# An antibody Fv against a phage gp6-like head-tail connector protein

The surface that the Fv covered on this phage gp6-like head-tail connector protein was built around a helix and the loop running out of it, flanked by the N-terminus and neighbouring helices. All structures here were computed, and every statement about binding rests on a prediction for the interface, with nothing measured.

Target sequence: MDELLKEFKARMKIYHSSEDDNLKMILAASKEEIQSLVGMFDLTEYPRGKELIFERGRYAYNDQLEYFYPNFQESILNISIDLMSAGEDNGN

Starting Fv: VH: DVQLQESGPSLVKPSQTLSLTCSVTGDSITFGMWSWIRKFPGNRLEYMGYVVFLGNTYYNPSLKSRISITRDTSKNQYYLDLNSVTTEDTATYYCANEMLGYWGQGTLVTVSA VL: DIVLTQSPATLSVTPGNSVSLSCRASQSVDDDLHWYQQKSHESPRLLIKYASLSMSGIPSRFSGSGSGTDFTLSINSVETEDFGMYFCQQSQQNPLTFGGGTKLEIK

Predicted complex (target, then binder):
């Protein structure tokens, strides 16, 4: 979360720490939501999933969260399919 | 107000299949990570697996050949099947969306001849 | 699998005193480390997510810290309702794993 927060702040061009607790909550909620849609994944090995976490975080920060899912549902589906295929190869 | 409730037998014989149901009210199981977690005698917790969006599942490798997690979104229920049980499967079984803080009350399942 | 080692196994404390519970991971989990309380005959109660984020309704005397491999749950001025088991859990990678627990008991 600390590394994720640092990277998110850089992307959002936020150079102060006064919102850090709120941003951590936004990122935590974003990570949980994305993983609840596609399952657990390694952020370093699956950058498309990490990008979804950041995009949902950006939408939430800008009070536009109602537009996130409609705008990204194809990406979410594609990632779900990719992860399901990898799980079948590795786990069963 | 989300509530989870486990149901199923409290006694299962060795070599049989343990089957449990989690009934969820107050939220839809279509989205979310819906898990089965068990607590052995001696307070050891084991994460068994989950089901997520579109029914994708994950199973703990220690259980993968024996475990199946399924769901019925029309009933808002999800299920655990654990095949070929032994006395070592005696535990309290919880259904949970643990990252949201939602847990069932737990159900003790004893595997005994 | 990531092993979470909690210490001490049992911690005896007089109400009003402060305590710290330790959780150590066998490899880095970043801050994907969560704390649960479980009292006798109850389900686990999520206290802290992501090392330091308190859940709604959790008393402010509970706080979490750490990242990487070393994590601490602190309870400032322990109250009688705080006695019970405490577990850490990591969500960095599958399989999700729990620590062995710390029993907090009255001295």
């Amino acid at each position: 979360m600390d590394e994720l927060l640092k990277e998110f702040k850089a992307r959002m061009k936020i150079y102060h720490s006064s919102e850090d607790d709120n941003l951590k909550m936004i990122l935590a909620a974003s990570k949980e939501e994305i993983q609840s849609l596609v399952g657990m994944f390694d952020l370093t090995e699956y950058p498309r999933g990490k990008e979804l976490i950041f995009e949902r975080g950006r939408y939430a920060y800008n009070d536009q969260l109602e537009y996130f899912y409609p705008n990204f549902q194809e990406s979410i589906l594609n990632i779900s399919i990719d992860l399901m295929s990898a799980g079948e190869d590795n786990g069963n | 107000d989300v509530q989870l409730q486990e149901s199923g037998p409290s006694l299962v014989k060795p070599s049989q299949t343990l089957s449990l149901t989690c009934s969820v009210t107050g939220d839809s199981i279509t989205f979310g990570m819906w898990s089965w977690i068990r607590k052995f005698p001696g307070n050891r917790l084991e994460y068994m697996g989950y089901v997520v969006f579109l029914g994708n599942t994950y199973y703990n490798p220690s259980l993968k050949s024996r475990i199946s997690i399924t769901r019925d979104t029309s009933k808002n229920q999800y299920y655990l099947d654990l095949n070929s049980v032994t006395t070592e499967d005696t535990a309290t079984y919880y259904c949970a969306n643990e990252m949201l803080g939602y847990w069932g009350q737990g159900t003790l399942v004893t595997v005994s001849a | 699998d990531i092993v979470l080692t909690q210490s001490p196994a049992t911690l005896s404390v007089t109400p009003g005193n402060s305590v710290s519970l330790s959780c150590r991971a066998s490899q880095s989990v970043d801050d994907d480390l969560h704390w649960y309380q479980q009292k006798s005959h109850e389900s686990p109660r999520l206290l802290i997510k992501y090392a330091s984020l308190s859940m709604s309704g959790i008393p402010s005397r509970f706080s979490g810290s750490g990242s990487g491999t070393d994590f601490t749950l602190s309870i400032n001025s322990v109250e009688t309702e705080d006695f019970g088991m405490y577990f850490c859990q990591q969500s960095q990678q599958n399989p999700l794993t729990f620590g062995g627990g710390t029993k907090l008991e009255i001295k």

Binder residues carry H: or L: for the heavy or light chain, and target residues have no prefix. Numbering is sequential along each chain.

At the start, the heavy chain lay over the end of the helix and the beginning of the loop, from E32 to M40, and reached across to Y69, L77, S80 and M84. The light chain covered M1, D2 and the helix face from M25 to E32, and also met M40. A script chose the edits, making each variant from the template, the best design up to that point.

## The light chain at M40 and K31

L:S91D left predicted binding about the same. The serine in CDR-L3 had only grazed M40, and the aspartate rested against it more fully, but a carboxylate probably gained little from a methionine neighbour. The starting design remained the template.

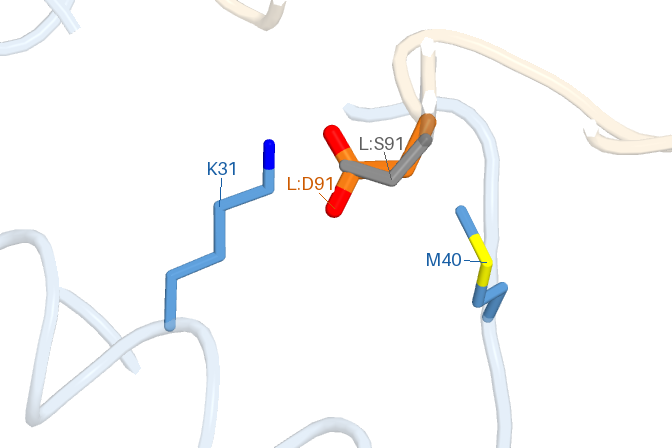
L:S91D beside K31 and M40, with the old side chain in gray, the new one in orange and target residues in blue. The close-ups each come from a single predicted structure, whose polar contacts are dashed; the text follows the consensus of the predictions, so the two can differ.

L:D32Y was predicted to bind more weakly. The aspartate had formed a salt bridge with K31, whereas the tyrosine lay against K31 and L43. The added nonpolar contact apparently did not make up for the lysine losing its polar partner.

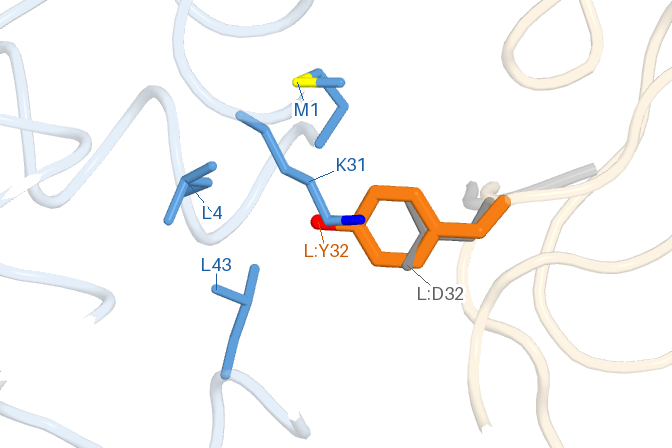
L:D32Y with target residues M1, L4, K31 and L43.

## The helix end and the loop beyond it

H:V52I + L:D31T + L:D32N + L:Q92K came out ahead in the prediction and became the template. The isoleucine kept the valine's contact with S36 and touched V38 in place of G39. L:T31 still hydrogen-bonded to the M1 backbone, giving up the bond to D2 but also removing a negative charge beside it. L:N32 held K31 by a hydrogen bond instead of a salt bridge. Where L:Q92 had just brushed M40, the lysine formed a salt bridge with D42. A better charge match to this acidic surface is plausible, though no single edit can take the credit.

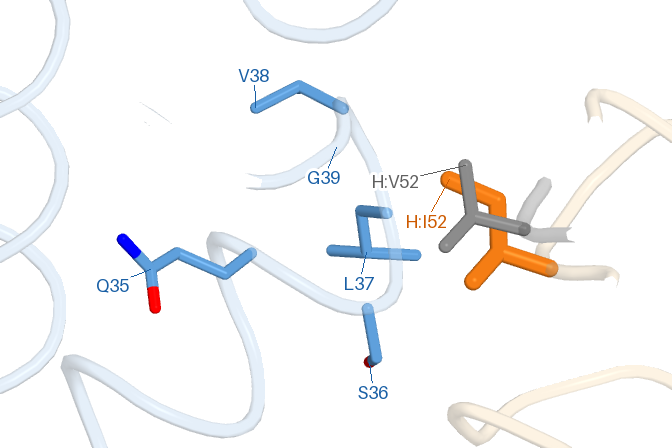
H:V52I against the target stretch from Q35 to G39.

H:G32H was expected to hurt. The glycine had scarcely met S36, and the histidine gained a hydrogen bond to E33. However, H:M33 lost M40, H:Y50 lost its bond to the M40 backbone, and H:I52 lost V38, suggesting that making room for the ring displaced the heavy chain.

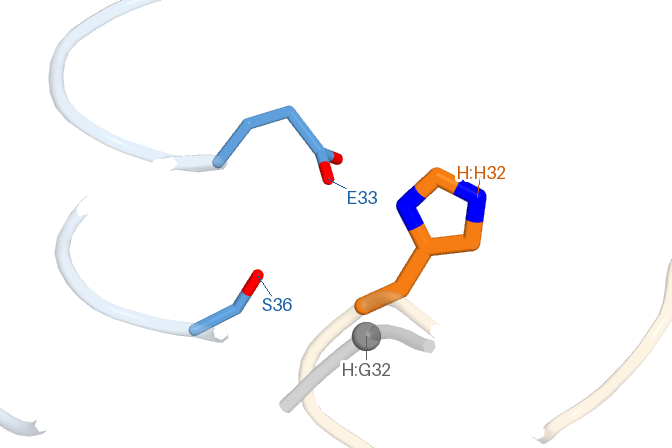
H:G32H near E33 and S36.

With H:G32V + H:Y50R, predicted binding was far weaker. In the template, the glycine sat close to S36, and the tyrosine lay on M40 while hydrogen-bonding to its backbone. The variant could not be placed reliably, so its contacts are unknown and either edit may have been responsible.

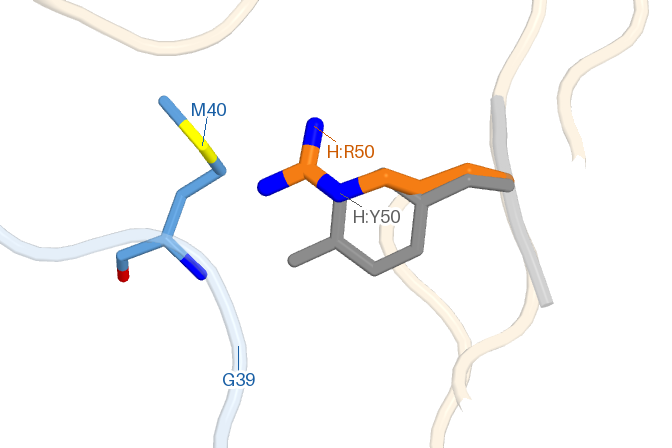
H:Y50R near G39 and M40, with the variant laid onto the earlier design's pose.

H:M33Q + H:I52V also fell far behind in the prediction. The methionine had touched S36 and M40, and the isoleucine S36 and V38, but no dependable arrangement emerged for their replacements. Since the starting design had accommodated valine, suspicion falls on the polar glutamine, although it was not tested alone.

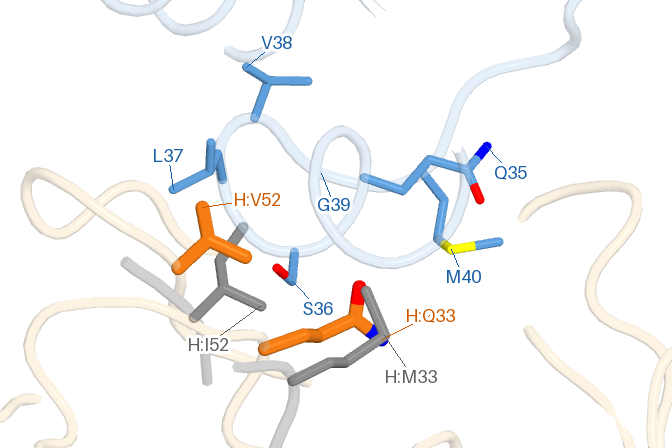
H:M33Q and H:I52V along target residues Q35 to M40.

H:G32P + L:T31V was predicted to bind much more weakly, and the model settled on no clear binding mode. Proline restricts a backbone that glycine had left flexible beside S36, and valine lacks the hydroxyl that threonine could offer the M1 backbone. Either change could have mattered.

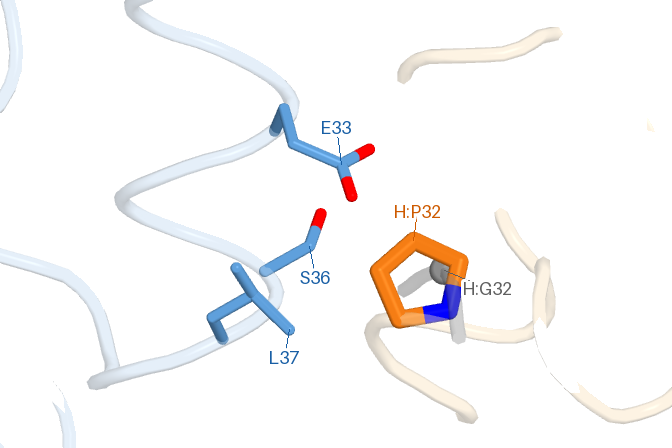
H:G32P with E33, S36 and L37.

The pair H:Y50I + L:S91L was expected to hurt badly. It removed the tyrosine that gripped M40 and put a larger side chain where serine had skimmed K31 and M40. With the variant's placement uncertain, a lost hydrogen bond and crowding are only possible explanations.

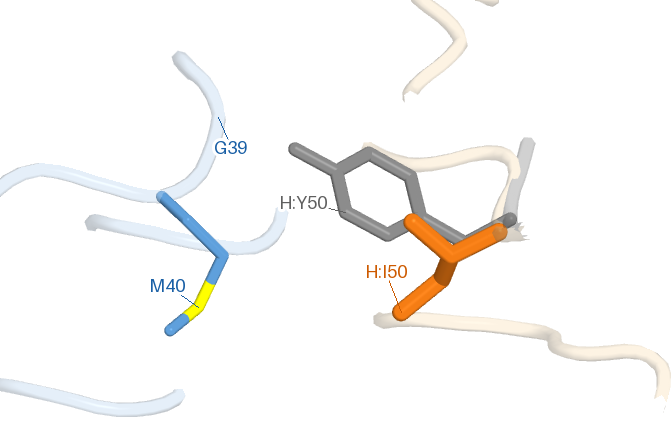
H:Y50I beside G39 and M40, with the variant superimposed on the earlier design's pose.

## Around the rim and the M40 loop

H:F31N + H:N56K + L:Y50E + L:L53I came out behind in the prediction. H:K56 kept the asparagine's contacts with S80 and M84, adding hydrogen bonds to the V38 and S80 backbones and a salt bridge with D89. L:E50 paired with K31 and still touched M1, but lost the tyrosine's hold on A28 and E32. H:N31 largely let go of L37, as L:I53 did of K24 and M25. Taken together, the new polar contacts seemed not to repay the lost packing.

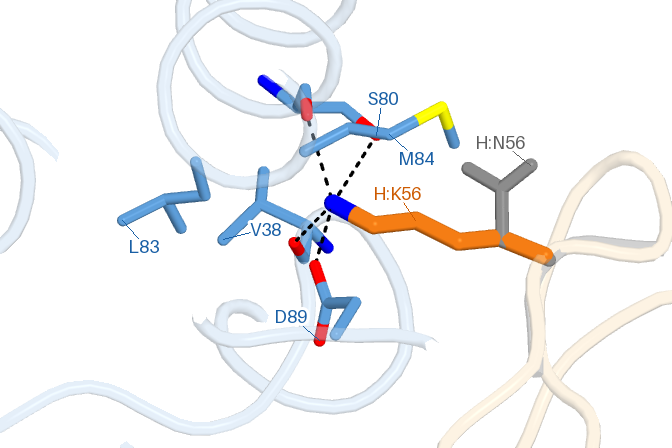
H:N56K among V38, S80, L83, M84 and D89.

L:Q93R was predicted to bind more tightly and was carried forward. The glutamine had had no lasting partner on the target, while the arginine formed salt bridges with D42 and E45. As a lone edit, it gave the clearest evidence that this acidic loop suits positive charge in CDR-L3.

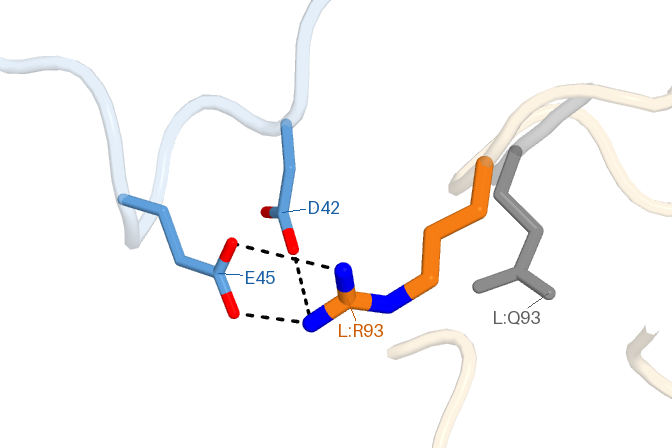
L:Q93R with D42 and E45.

H:Y50E + L:L53Y landed far behind the new template in the prediction. The tyrosine had held M40 and the leucine had touched K24, but the variant gave no trustworthy complex to compare. Every replacement of H:Y50 had thus coincided with a large predicted loss, though always alongside another edit.

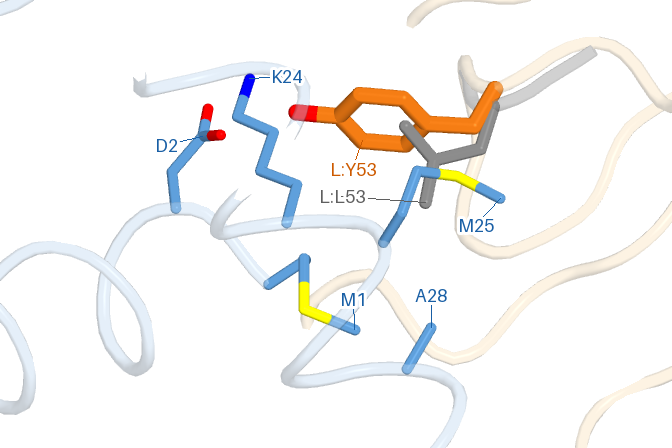
L:L53Y near M1, D2, K24, M25 and A28, with the variant overlaid on the earlier design's pose.

L:T31D + L:N94L was expected to help, and both edits entered the template. The restored aspartate bonded to the M1 backbone as threonine had, and leucine lay against M40 as asparagine had, so the contacts did not explain the gain. Leucine may be the better companion for a nonpolar methionine, but its effect was not isolated.

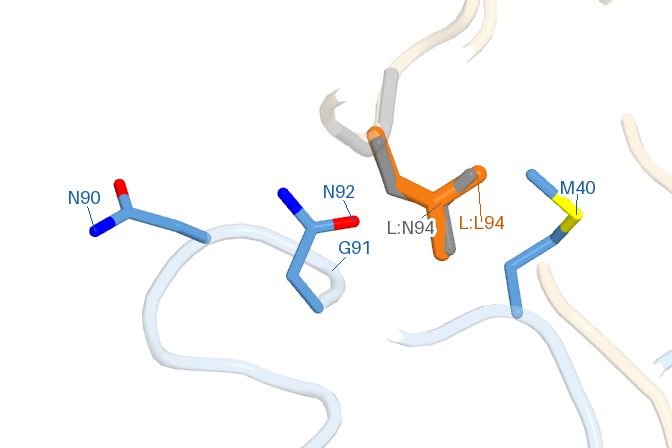
L:N94L with target residues M40, N90, G91 and N92.

## Along the helix and the N-terminus

For H:G32Y, the prediction was weaker binding. Tyrosine made only glancing contact with S36, just as glycine had, so the contacts offered no reason. Together with the other edits here, it suggested that CDR-H1 needs the small size or backbone freedom of glycine.

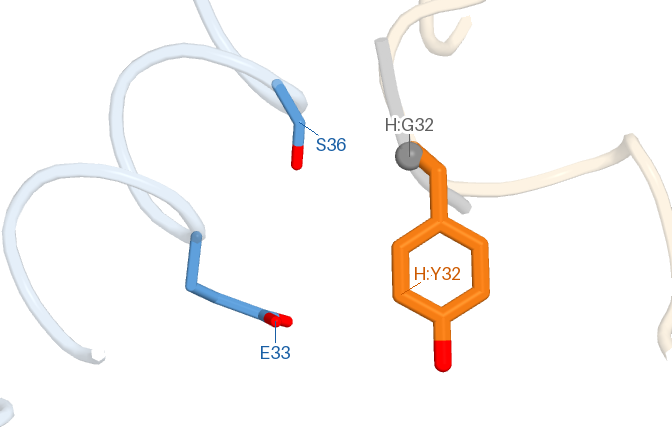
H:G32Y beside E33 and S36.

L:Y50M came out behind in the prediction. The tyrosine had spread across M1, A28, K31 and E32 and hydrogen-bonded to E32. Methionine retained only M1, and extra contact between L:D31 and M1 evidently did not compensate.

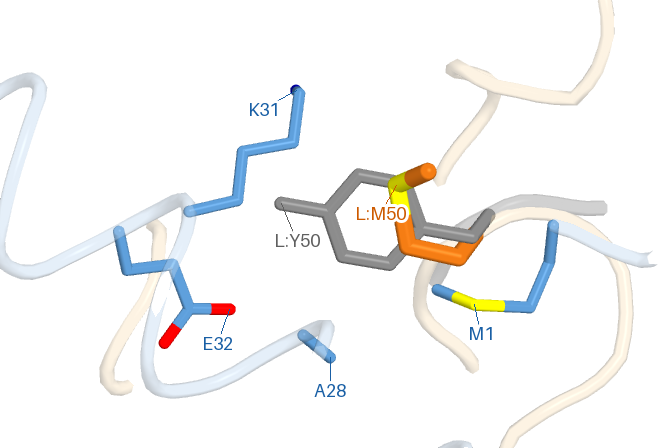
L:Y50M with M1, A28, K31 and E32.

L:Y50L was likewise predicted to bind more weakly. Of the tyrosine's partners, leucine kept only A28, and H:M99 lost E32, although L:D31 again settled against M1. Hydrophobicity alone seemed insufficient at a site where a broad ring and a hydroxyl could both be used.

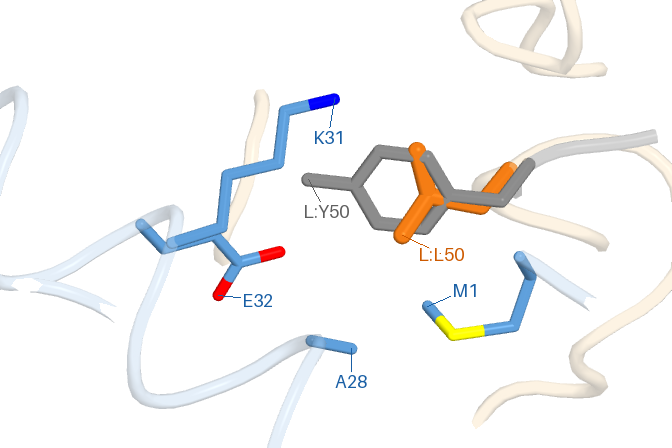
L:Y50L facing M1, A28, K31 and E32.

L:L53M made no clear difference to the prediction and was not kept. Methionine lay against M1, K24, M25 and A28, which leucine had only skirted. The fuller contact brought no evident benefit, perhaps because ordering a flexible side chain has its own cost.

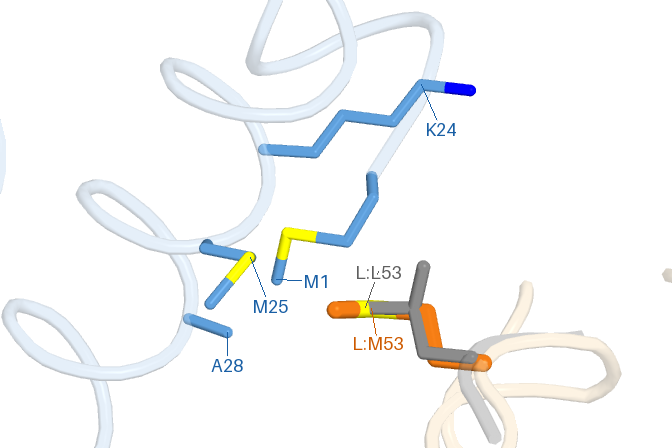
L:L53M among M1, K24, M25 and A28.

H:F53L + L:D31F came out about level in the prediction, leaving the template unchanged. H:L53 kept L37 and Y69 but lost the main-chain hydrogen bond with S36, while H:F31 picked up Y69. L:F31 traded the bond to the M1 backbone for nonpolar contact with M1 and L4. Both edits may have been neutral, or their effects may have cancelled.

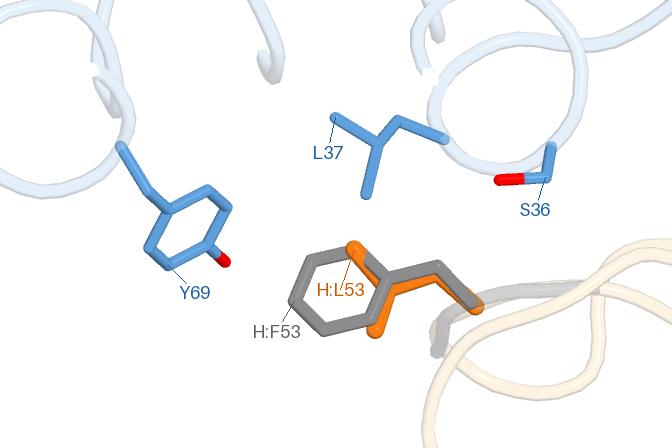
H:F53L beside S36, L37 and Y69.

## The whole interface

The best design was the template that emerged from L:T31D + L:N94L. It carried H:V52I + L:D32N + L:Q92K + L:Q93R + L:N94L relative to the start, with L:D31 restored. It was predicted to bind far more tightly than the starting Fv, and its interface was modelled with confidence.

Final Fv: VH: DVQLQESGPSLVKPSQTLSLTCSVTGDSITFGMWSWIRKFPGNRLEYMGYVIFLGNTYYNPSLKSRISITRDTSKNQYYLDLNSVTTEDTATYYCANEMLGYWGQGTLVTVSA VL: DIVLTQSPATLSVTPGNSVSLSCRASQSVDDNLHWYQQKSHESPRLLIKYASLSMSGIPSRFSGSGSGTDFTLSINSVETEDFGMYFCQQSKRLPLTFGGGTKLEIK

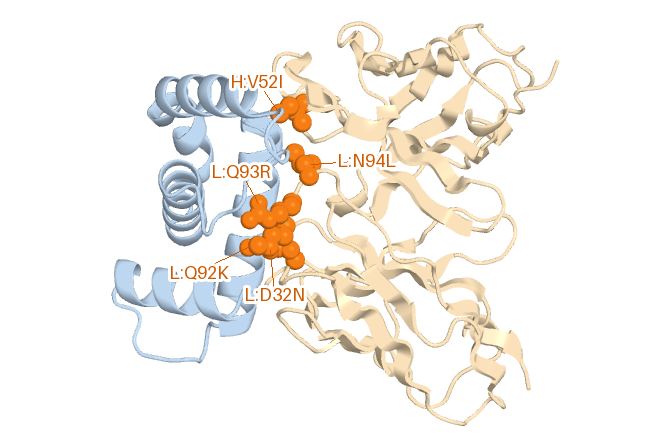
The final complex, with the target in pale blue, the binder in pale orange and side chains that differ from the start as orange spheres.

The predictions favored positive charge facing the acidic loop, with L:R93 reaching D42 and E45 and, less cleanly established, L:K92 at D42. On the helix they favored tyrosine at L:Y50, spanning A28 to E32, accompanied by polar partners for the charged residues: L:N32 for K31 and L:K49 for E32.

Around M40, the preferred design used the nonpolar side chains of H:M33 and L:L94 together with H:Y50, which also bonded to the backbone. H:F31, H:I52 and H:F53 gave hydrophobic cover from S36 to V38. The evidence for these positions came from combined edits.

The predictions argued against replacing H:G32, removing H:Y50 or L:Y50, putting a bulky aromatic in place of the polar partner of K31, or trading established packing for polar contacts. L:D31, L:L53 and L:S91 tolerated some substitutions, but extra contact there did not bring tighter predicted binding.